User: Which surface of the head decoration protein from Negativicoccus succinicivorans is this minibinder to cover?

Target: MNLVNKNVGSAAWETLLAGNFPVKTRTITLKKPDKEILFGSAIGLATADKKGALVSKAASDGTEKVYGILLHDVAVADADVPAVVAVTGEFVQDHIIFADGTKADDVRLQAEDRNIYLRKLVNVDKGEK

Starting binder: SKEELKEVAEQMEAVPKNMQNLMDRAEKKGVVNPGLVRATLSALQDMYEELQKKYDELAAELN

This is the structural model for those sequences.
Amino acid sequence: MNLVNKNVGSAAWETLLAGNFPVKTRTITLKKPDKEILFGSAIGLATADKKGALVSKAASDGTEKVYGILLHDVAVADADVPAVVAVTGEFVQDHIIFADGTKADDVRLQAEDRNIYLRKLVNVDKGEK
Amino acid sequence: SKEELKEVAEQMEAVPKNMQNLMDRAEKKGVVNPGLVRATLSALQDMYEELQKKYDELAAELN
């Protein structure tokens, strides 16, 4: 498969990644998504069943902590679905998606314990659409 | 069980959609890190193969 040999523009990945830091990936099972979960979403794993959900600081089942950052969109489905997350890397915090009013500062130190570094980049979105 | 077989089939259907979504983003929005795109696609392919294997095992148990 030669898809990764394309020299394409990089606006979406630049806004997600804060640099060219190597990223390790893992596959996980997402809990049945009752709404679309977008590229760049912070994903936590529930302690009981190791299934992923959008990170929310209001949770207490383990998904209040960042496990990884979603590397593709996931459509609504009627069952649990596989997903690929980055489990290391440096990310532009303003483009990481959380649930329930959760922000990068709520998870920053916990995420760093997992080698996920949320960076604030000046001007990342100031002129973009 | 038949329920497990259906769940695996649905998981398998999600993989090509996820791959297409990734390729669409890379094409339309571009990508700085082609290694990350390649690693993500490779992981999705591996997942599909693992799910196919699980599907075949479950189907064999039902037959």

Reply: The site combines the strands around target Thr27 and Val84, a short helix carrying Trp13, and loops including the stretch from Leu71 to Asp80. The binder has two helices and initially lacks a reliable placement. All structures and binding effects here are computed, not measured. Each variant is compared with the baseline, the best design up to that point.

User: What does Pro34Ser do, in the loop between the binder's helices?

Reply: It is predicted to leave binding about the same, so the baseline stays. Serine only grazes target Trp13, which seems too little to matter.

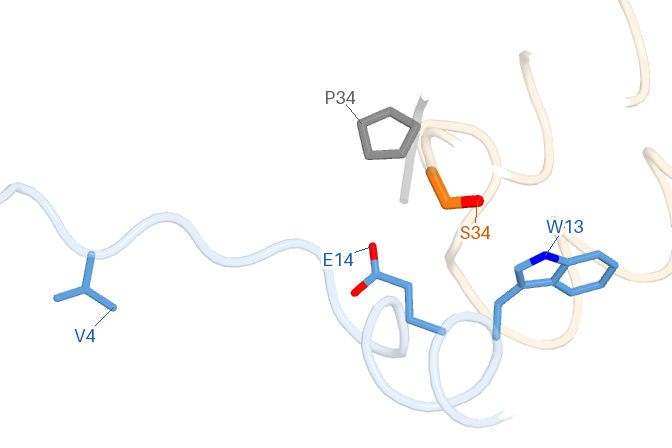
Pro34Ser near target Trp13 and Glu14, with the old side chain gray, the new one orange and target residues blue. Only one of the repeated predictions is pictured each time, with dashes for its possible hydrogen bonds; some don't hold up in repeat predictions, and the text doesn't count them.

User: And Met47Ile, in the second helix?

Reply: This replacement is predicted to strengthen binding and is kept. Isoleucine rests against target Thr27 and Pro82. The uncertain starting pose offers no contacts for comparison, but a branched, less flexible hydrophobic side chain plausibly suits these strands.

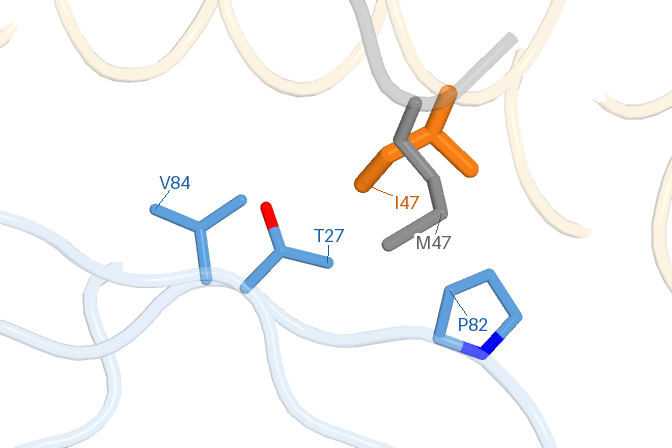
Met47Ile with target Thr27, Pro82 and Val84.

User: What about reversing a charge in the first helix with Glu10Lys?

Reply: The variant is superior by the score and becomes the baseline. Glutamate sits near the similarly charged target Asp78, whereas lysine just brushes target Val76 and Ala77. Relief of repulsion may explain the gain, although the pose shifts, bringing binder Glu7 near that aspartate and breaking the salt bridge from binder Arg25 to target Asp73.

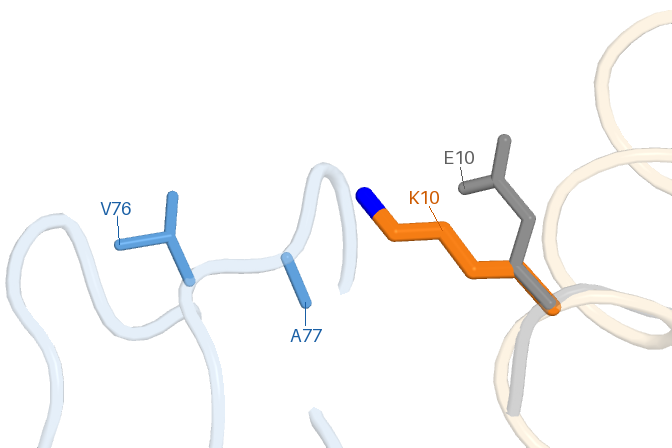
Glu10Lys by target Val76 and Ala77, with the old binder laid onto the new pose.

User: How does Lys29Asn fare, further along that helix?

Reply: Binding is predicted to strengthen, and Asn29 is carried forward. Lysine hardly reaches target Glu14, while asparagine lies against both Ala11 and Glu14 of the target. A close fit may matter more here than an opposite charge.

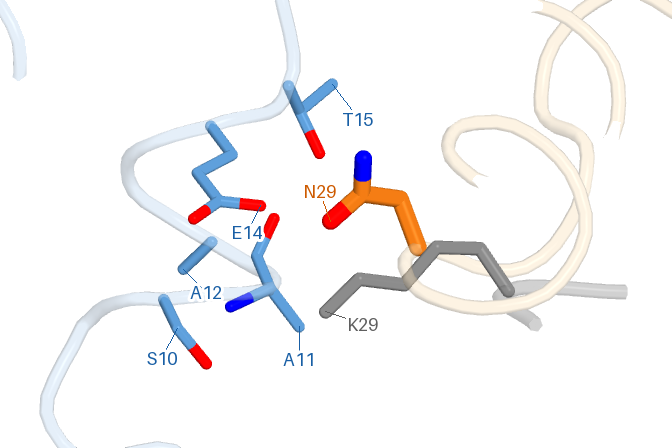
Lys29Asn beside target Ala11 and Glu14.

User: And Ala43Asp, in the second helix?

Reply: It is inferior by the score and is dropped. Aspartate retains alanine's contact with target Val84 and adds a hydrogen bond to target Thr25. However, binder Glu7 loses its hydrogen bond to the target Asp78 backbone, and binder Asn29 leaves target Glu14. In this setting, the new bond may not repay those losses and the cost of partly burying a charge.

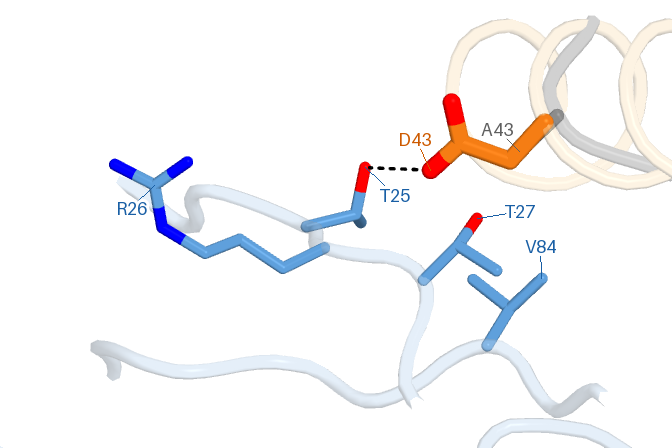
Ala43Asp with target Thr25 and Val84.

User: What happens with Glu7Tyr?

Reply: Tyrosine is predicted to weaken binding, so Glu7 stays. Despite its like charge, glutamate hydrogen-bonds to the backbone of target Asp78. Tyrosine bonds to target Asp80 instead, and the pose shifts. Binder Lys10 gains a salt bridge to target Asp78, but binder Lys10 and Gln11 both lose hydrogen bonds to the target backbone, apparently a poor trade.

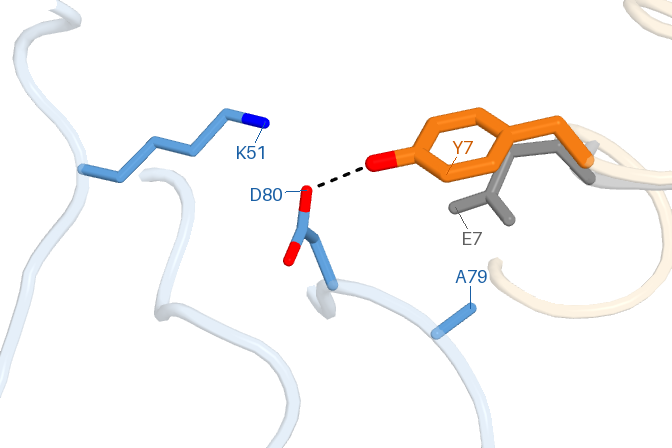
Glu7Tyr near target Ala79 and Asp80, with the old binder laid onto the new pose.

User: How about Val37Ala/Leu41Trp/Ala43Asp?

Reply: By the score, this combination is inferior and is set aside. Binder positions 37 and 41 have no stable target contact before or after, and Asp43 again bonds to target Thr25. The contacts do not explain the decline.

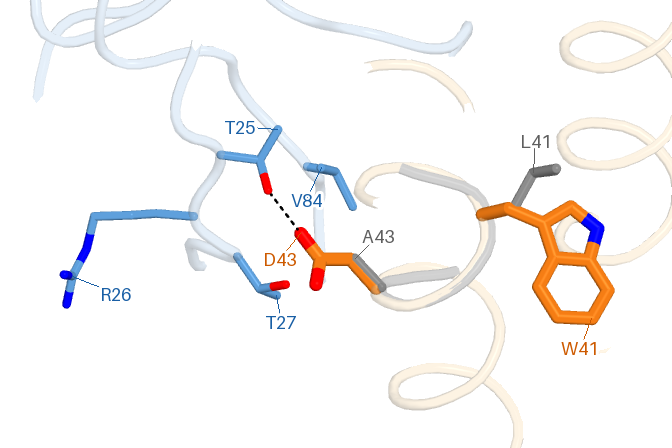
Ala43Asp and Leu41Trp, shown with target Thr25 and Val84.

User: And Asn18Ala/Lys28Tyr/Thr40Leu?

Reply: Together they are predicted to weaken binding greatly, and none is kept. Alanine still touches target His72 but lacks asparagine's hydrogen bonds to it and to the target Asp73 backbone. Tyrosine trades lysine's salt bridge with target Glu14 for contact with target Ser10. Leucine, like threonine, meets target Leu71 and Val84. The lost polar bonds are a likely cause, though no single replacement can be blamed.

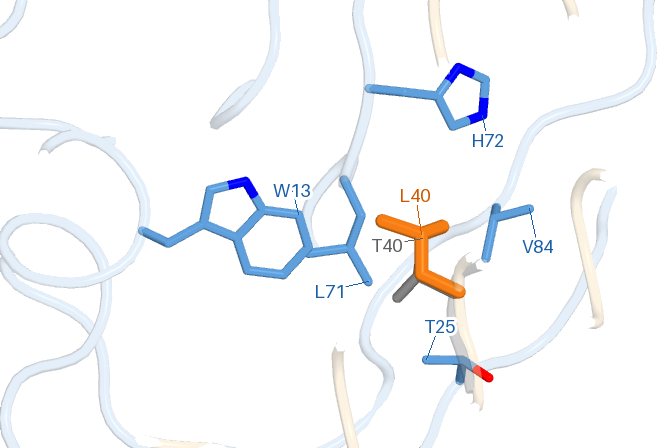
Thr40Leu with target Leu71 and Val84.

User: What does shortening a side chain with Glu50Asp do?

Reply: The score is essentially unchanged, as is the baseline. Neither residue, in the second helix, consistently touches the target. Binder Glu7 and Lys10 lose hydrogen bonds to the target backbone, with little apparent effect.

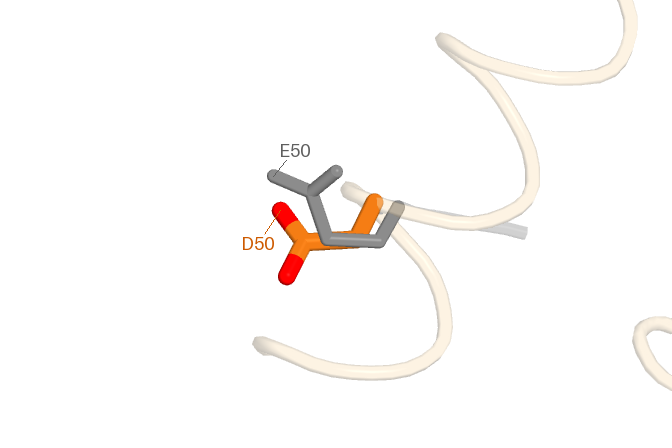
Glu50Asp, with no target residue close enough to draw.

User: What about Pro34Ser/Gly35Pro/Ala43Asp?

Reply: This variant is superior by the score, and all three replacements enter the baseline. Ser34 grazes target Trp13, Pro35 makes no lasting target contact, and Asp43 bonds to target Thr25. The pose shifts: binder Glu7 leaves target Asp78, binder Lys10 forms a salt bridge with it, and binder Ala14 meets target Val81. Proline may stiffen the start of the second helix, but it is not tested alone, so the credit belongs to the combination.

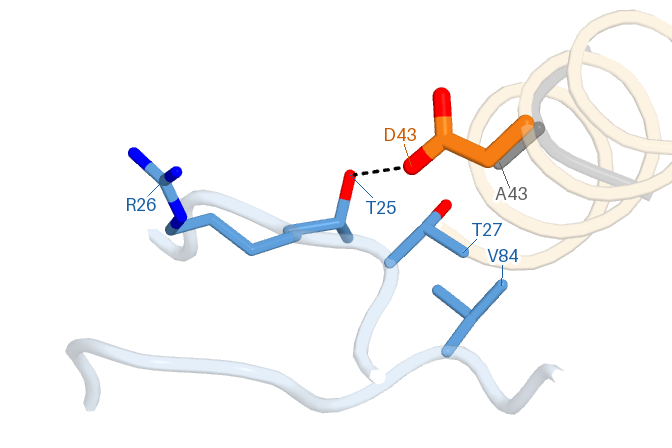
Ala43Asp beside target Thr25, Thr27 and Val84.

User: How does Leu22His do, in the first helix?

Reply: It is far inferior by the score and is discarded. Leucine nestles against target Trp13 and His72, while histidine hydrogen-bonds to the target Leu71 backbone. The pose shifts, and binder Lys10, Ala14 and Val15 lose contact with target Ala79, Val81 and Pro82, respectively. A polar ring seems a poor substitute for hydrophobic packing here.

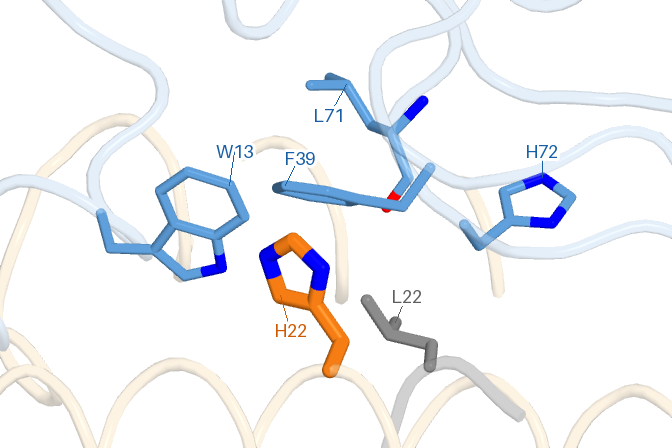
Leu22His among target Trp13, Leu71 and His72.

User: And Val37Ala by itself?

Reply: A large weakening of binding is predicted, so valine remains. In this baseline it touches target Trp13, which alanine does not steadily reach. Binder Lys10, Ala14 and Val15 lose the same contacts again, suggesting that valine helps seat the whole binder.

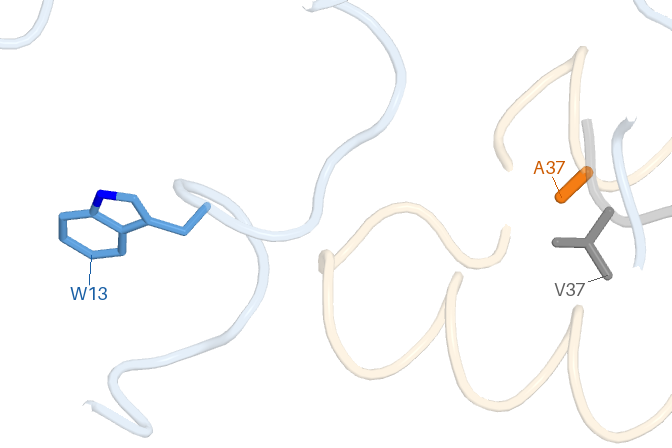
Val37Ala next to target Trp13.

User: What about Leu36Phe, next door?

Reply: Phenylalanine is predicted to weaken binding sharply and is not adopted. Leucine contacts target Trp13, Val23 and Leu71. The ring keeps only the latter two, and binder Val31 and Val37 also lose the tryptophan. Its bulk probably fits this hydrophobic patch poorly.

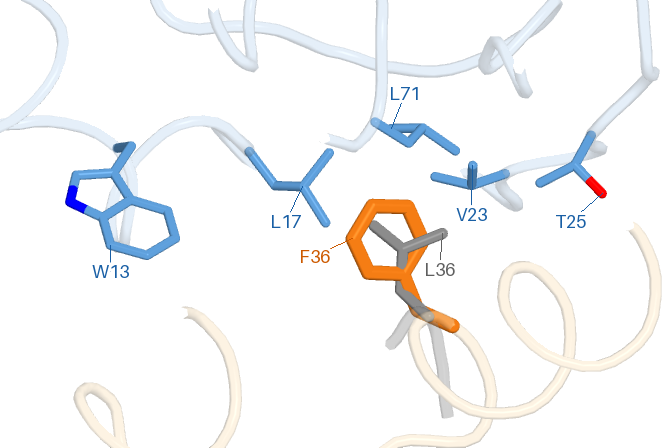
Leu36Phe with target Trp13, Val23 and Leu71.

User: And Leu36Lys?

Reply: That variant is also far inferior by the score, and Leu36 stays. Lysine holds none of leucine's contacts, and the binder adopts a different pose. Both results suggest that this position needs leucine's shape as well as its nonpolar character.

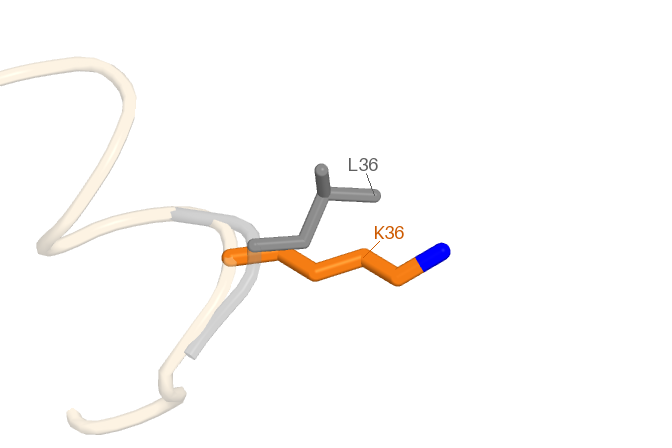
Leu36Lys, with the old binder laid onto the new pose and no target residue near enough to draw.

User: What comes of Asn21Thr/Asn29Gln/Val37Ala?

Reply: Binding is predicted to weaken markedly, leaving the baseline in place. Threonine has less contact with target Asp73 than asparagine does, and glutamine trades target Ala11 and Trp13 for Ala12. Ala37 does touch target Trp13 here, yet binder Lys10, Ala14 and Val15 again lose their packing. Val37Ala is very costly alone, so the other replacements cannot be judged.

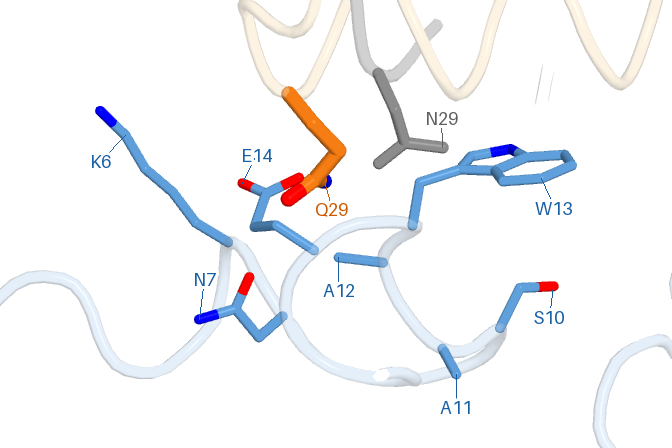
Asn29Gln beside target Ala11, Ala12 and Trp13.

User: And Gln11Tyr, in the first helix?

Reply: It is predicted to strengthen binding and is kept. Glutamine only skims target Asp80 and Pro82. Tyrosine lies against both, plus target Val81 and Thr29, and hydrogen-bonds to that threonine. A broad ring with a polar tip seems well matched to this surface. Binder Asn18 also switches its backbone hydrogen bond from target Ala75 to Pro82, and binder Asn21 gains one to target Asp73.

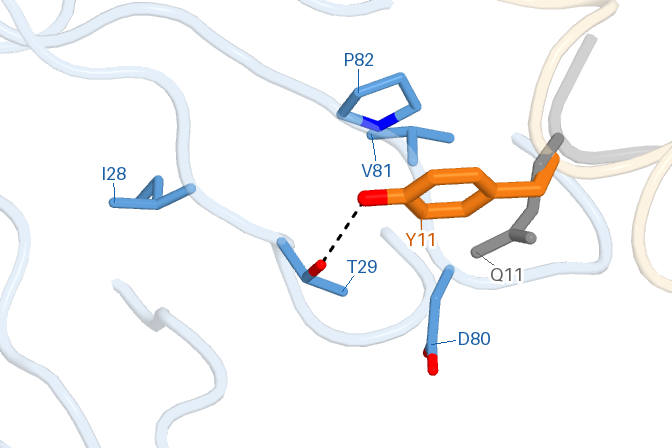
Gln11Tyr with target Thr29, Asp80, Val81 and Pro82.

User: Which design is best overall?

Reply: The one carrying Glu10Lys/Gln11Tyr/Lys29Asn/Pro34Ser/Gly35Pro/Ala43Asp/Met47Ile. It is far superior to the start by the score, with a confidently predicted interface.

Final binder: SKEELKEVAKYMEAVPKNMQNLMDRAEKNGVVNSPLVRATLSDLQDIYEELQKKYDELAAELN

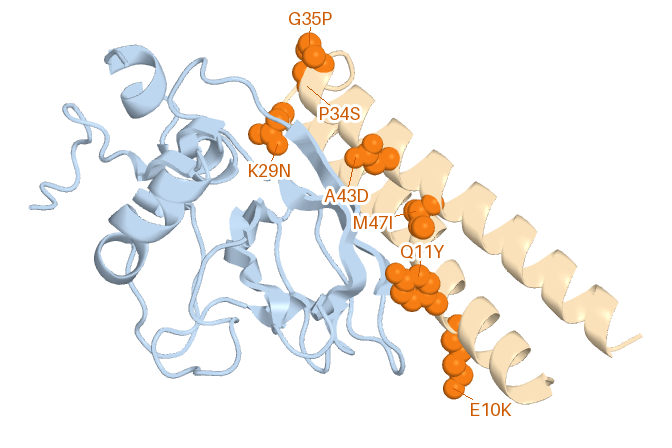
The final complex, with the target pale blue, the binder pale orange and side chains that differ from the start as orange spheres.

User: So what does this target want from a binder?

Reply: The predictions favor aliphatic side chains at binder Leu22, Leu36 and Val37, around target Trp13, Val23, Leu71 and His72, and at Ile47, against target Thr27. They also favor binder Lys10 near target Asp78, a hydrogen-bonding aromatic at Tyr11, and compact Asn29 by target Glu14.

Binder Asn18, Asn21 and Arg25 supply further polar bonds, while Ala14, Val15, Thr40 and Leu44 cover the target's Val81 to Val84 strand, though none is tested singly. Binder Asp43 is favored only alongside Ser34 and Pro35.

On the binder, the predictions argue against glutamate at position 10, tyrosine at 7, histidine at 22, a ring or charge at 36, and trimming Val37. An added hydrogen bond is not expected to help if it costs the surrounding fit.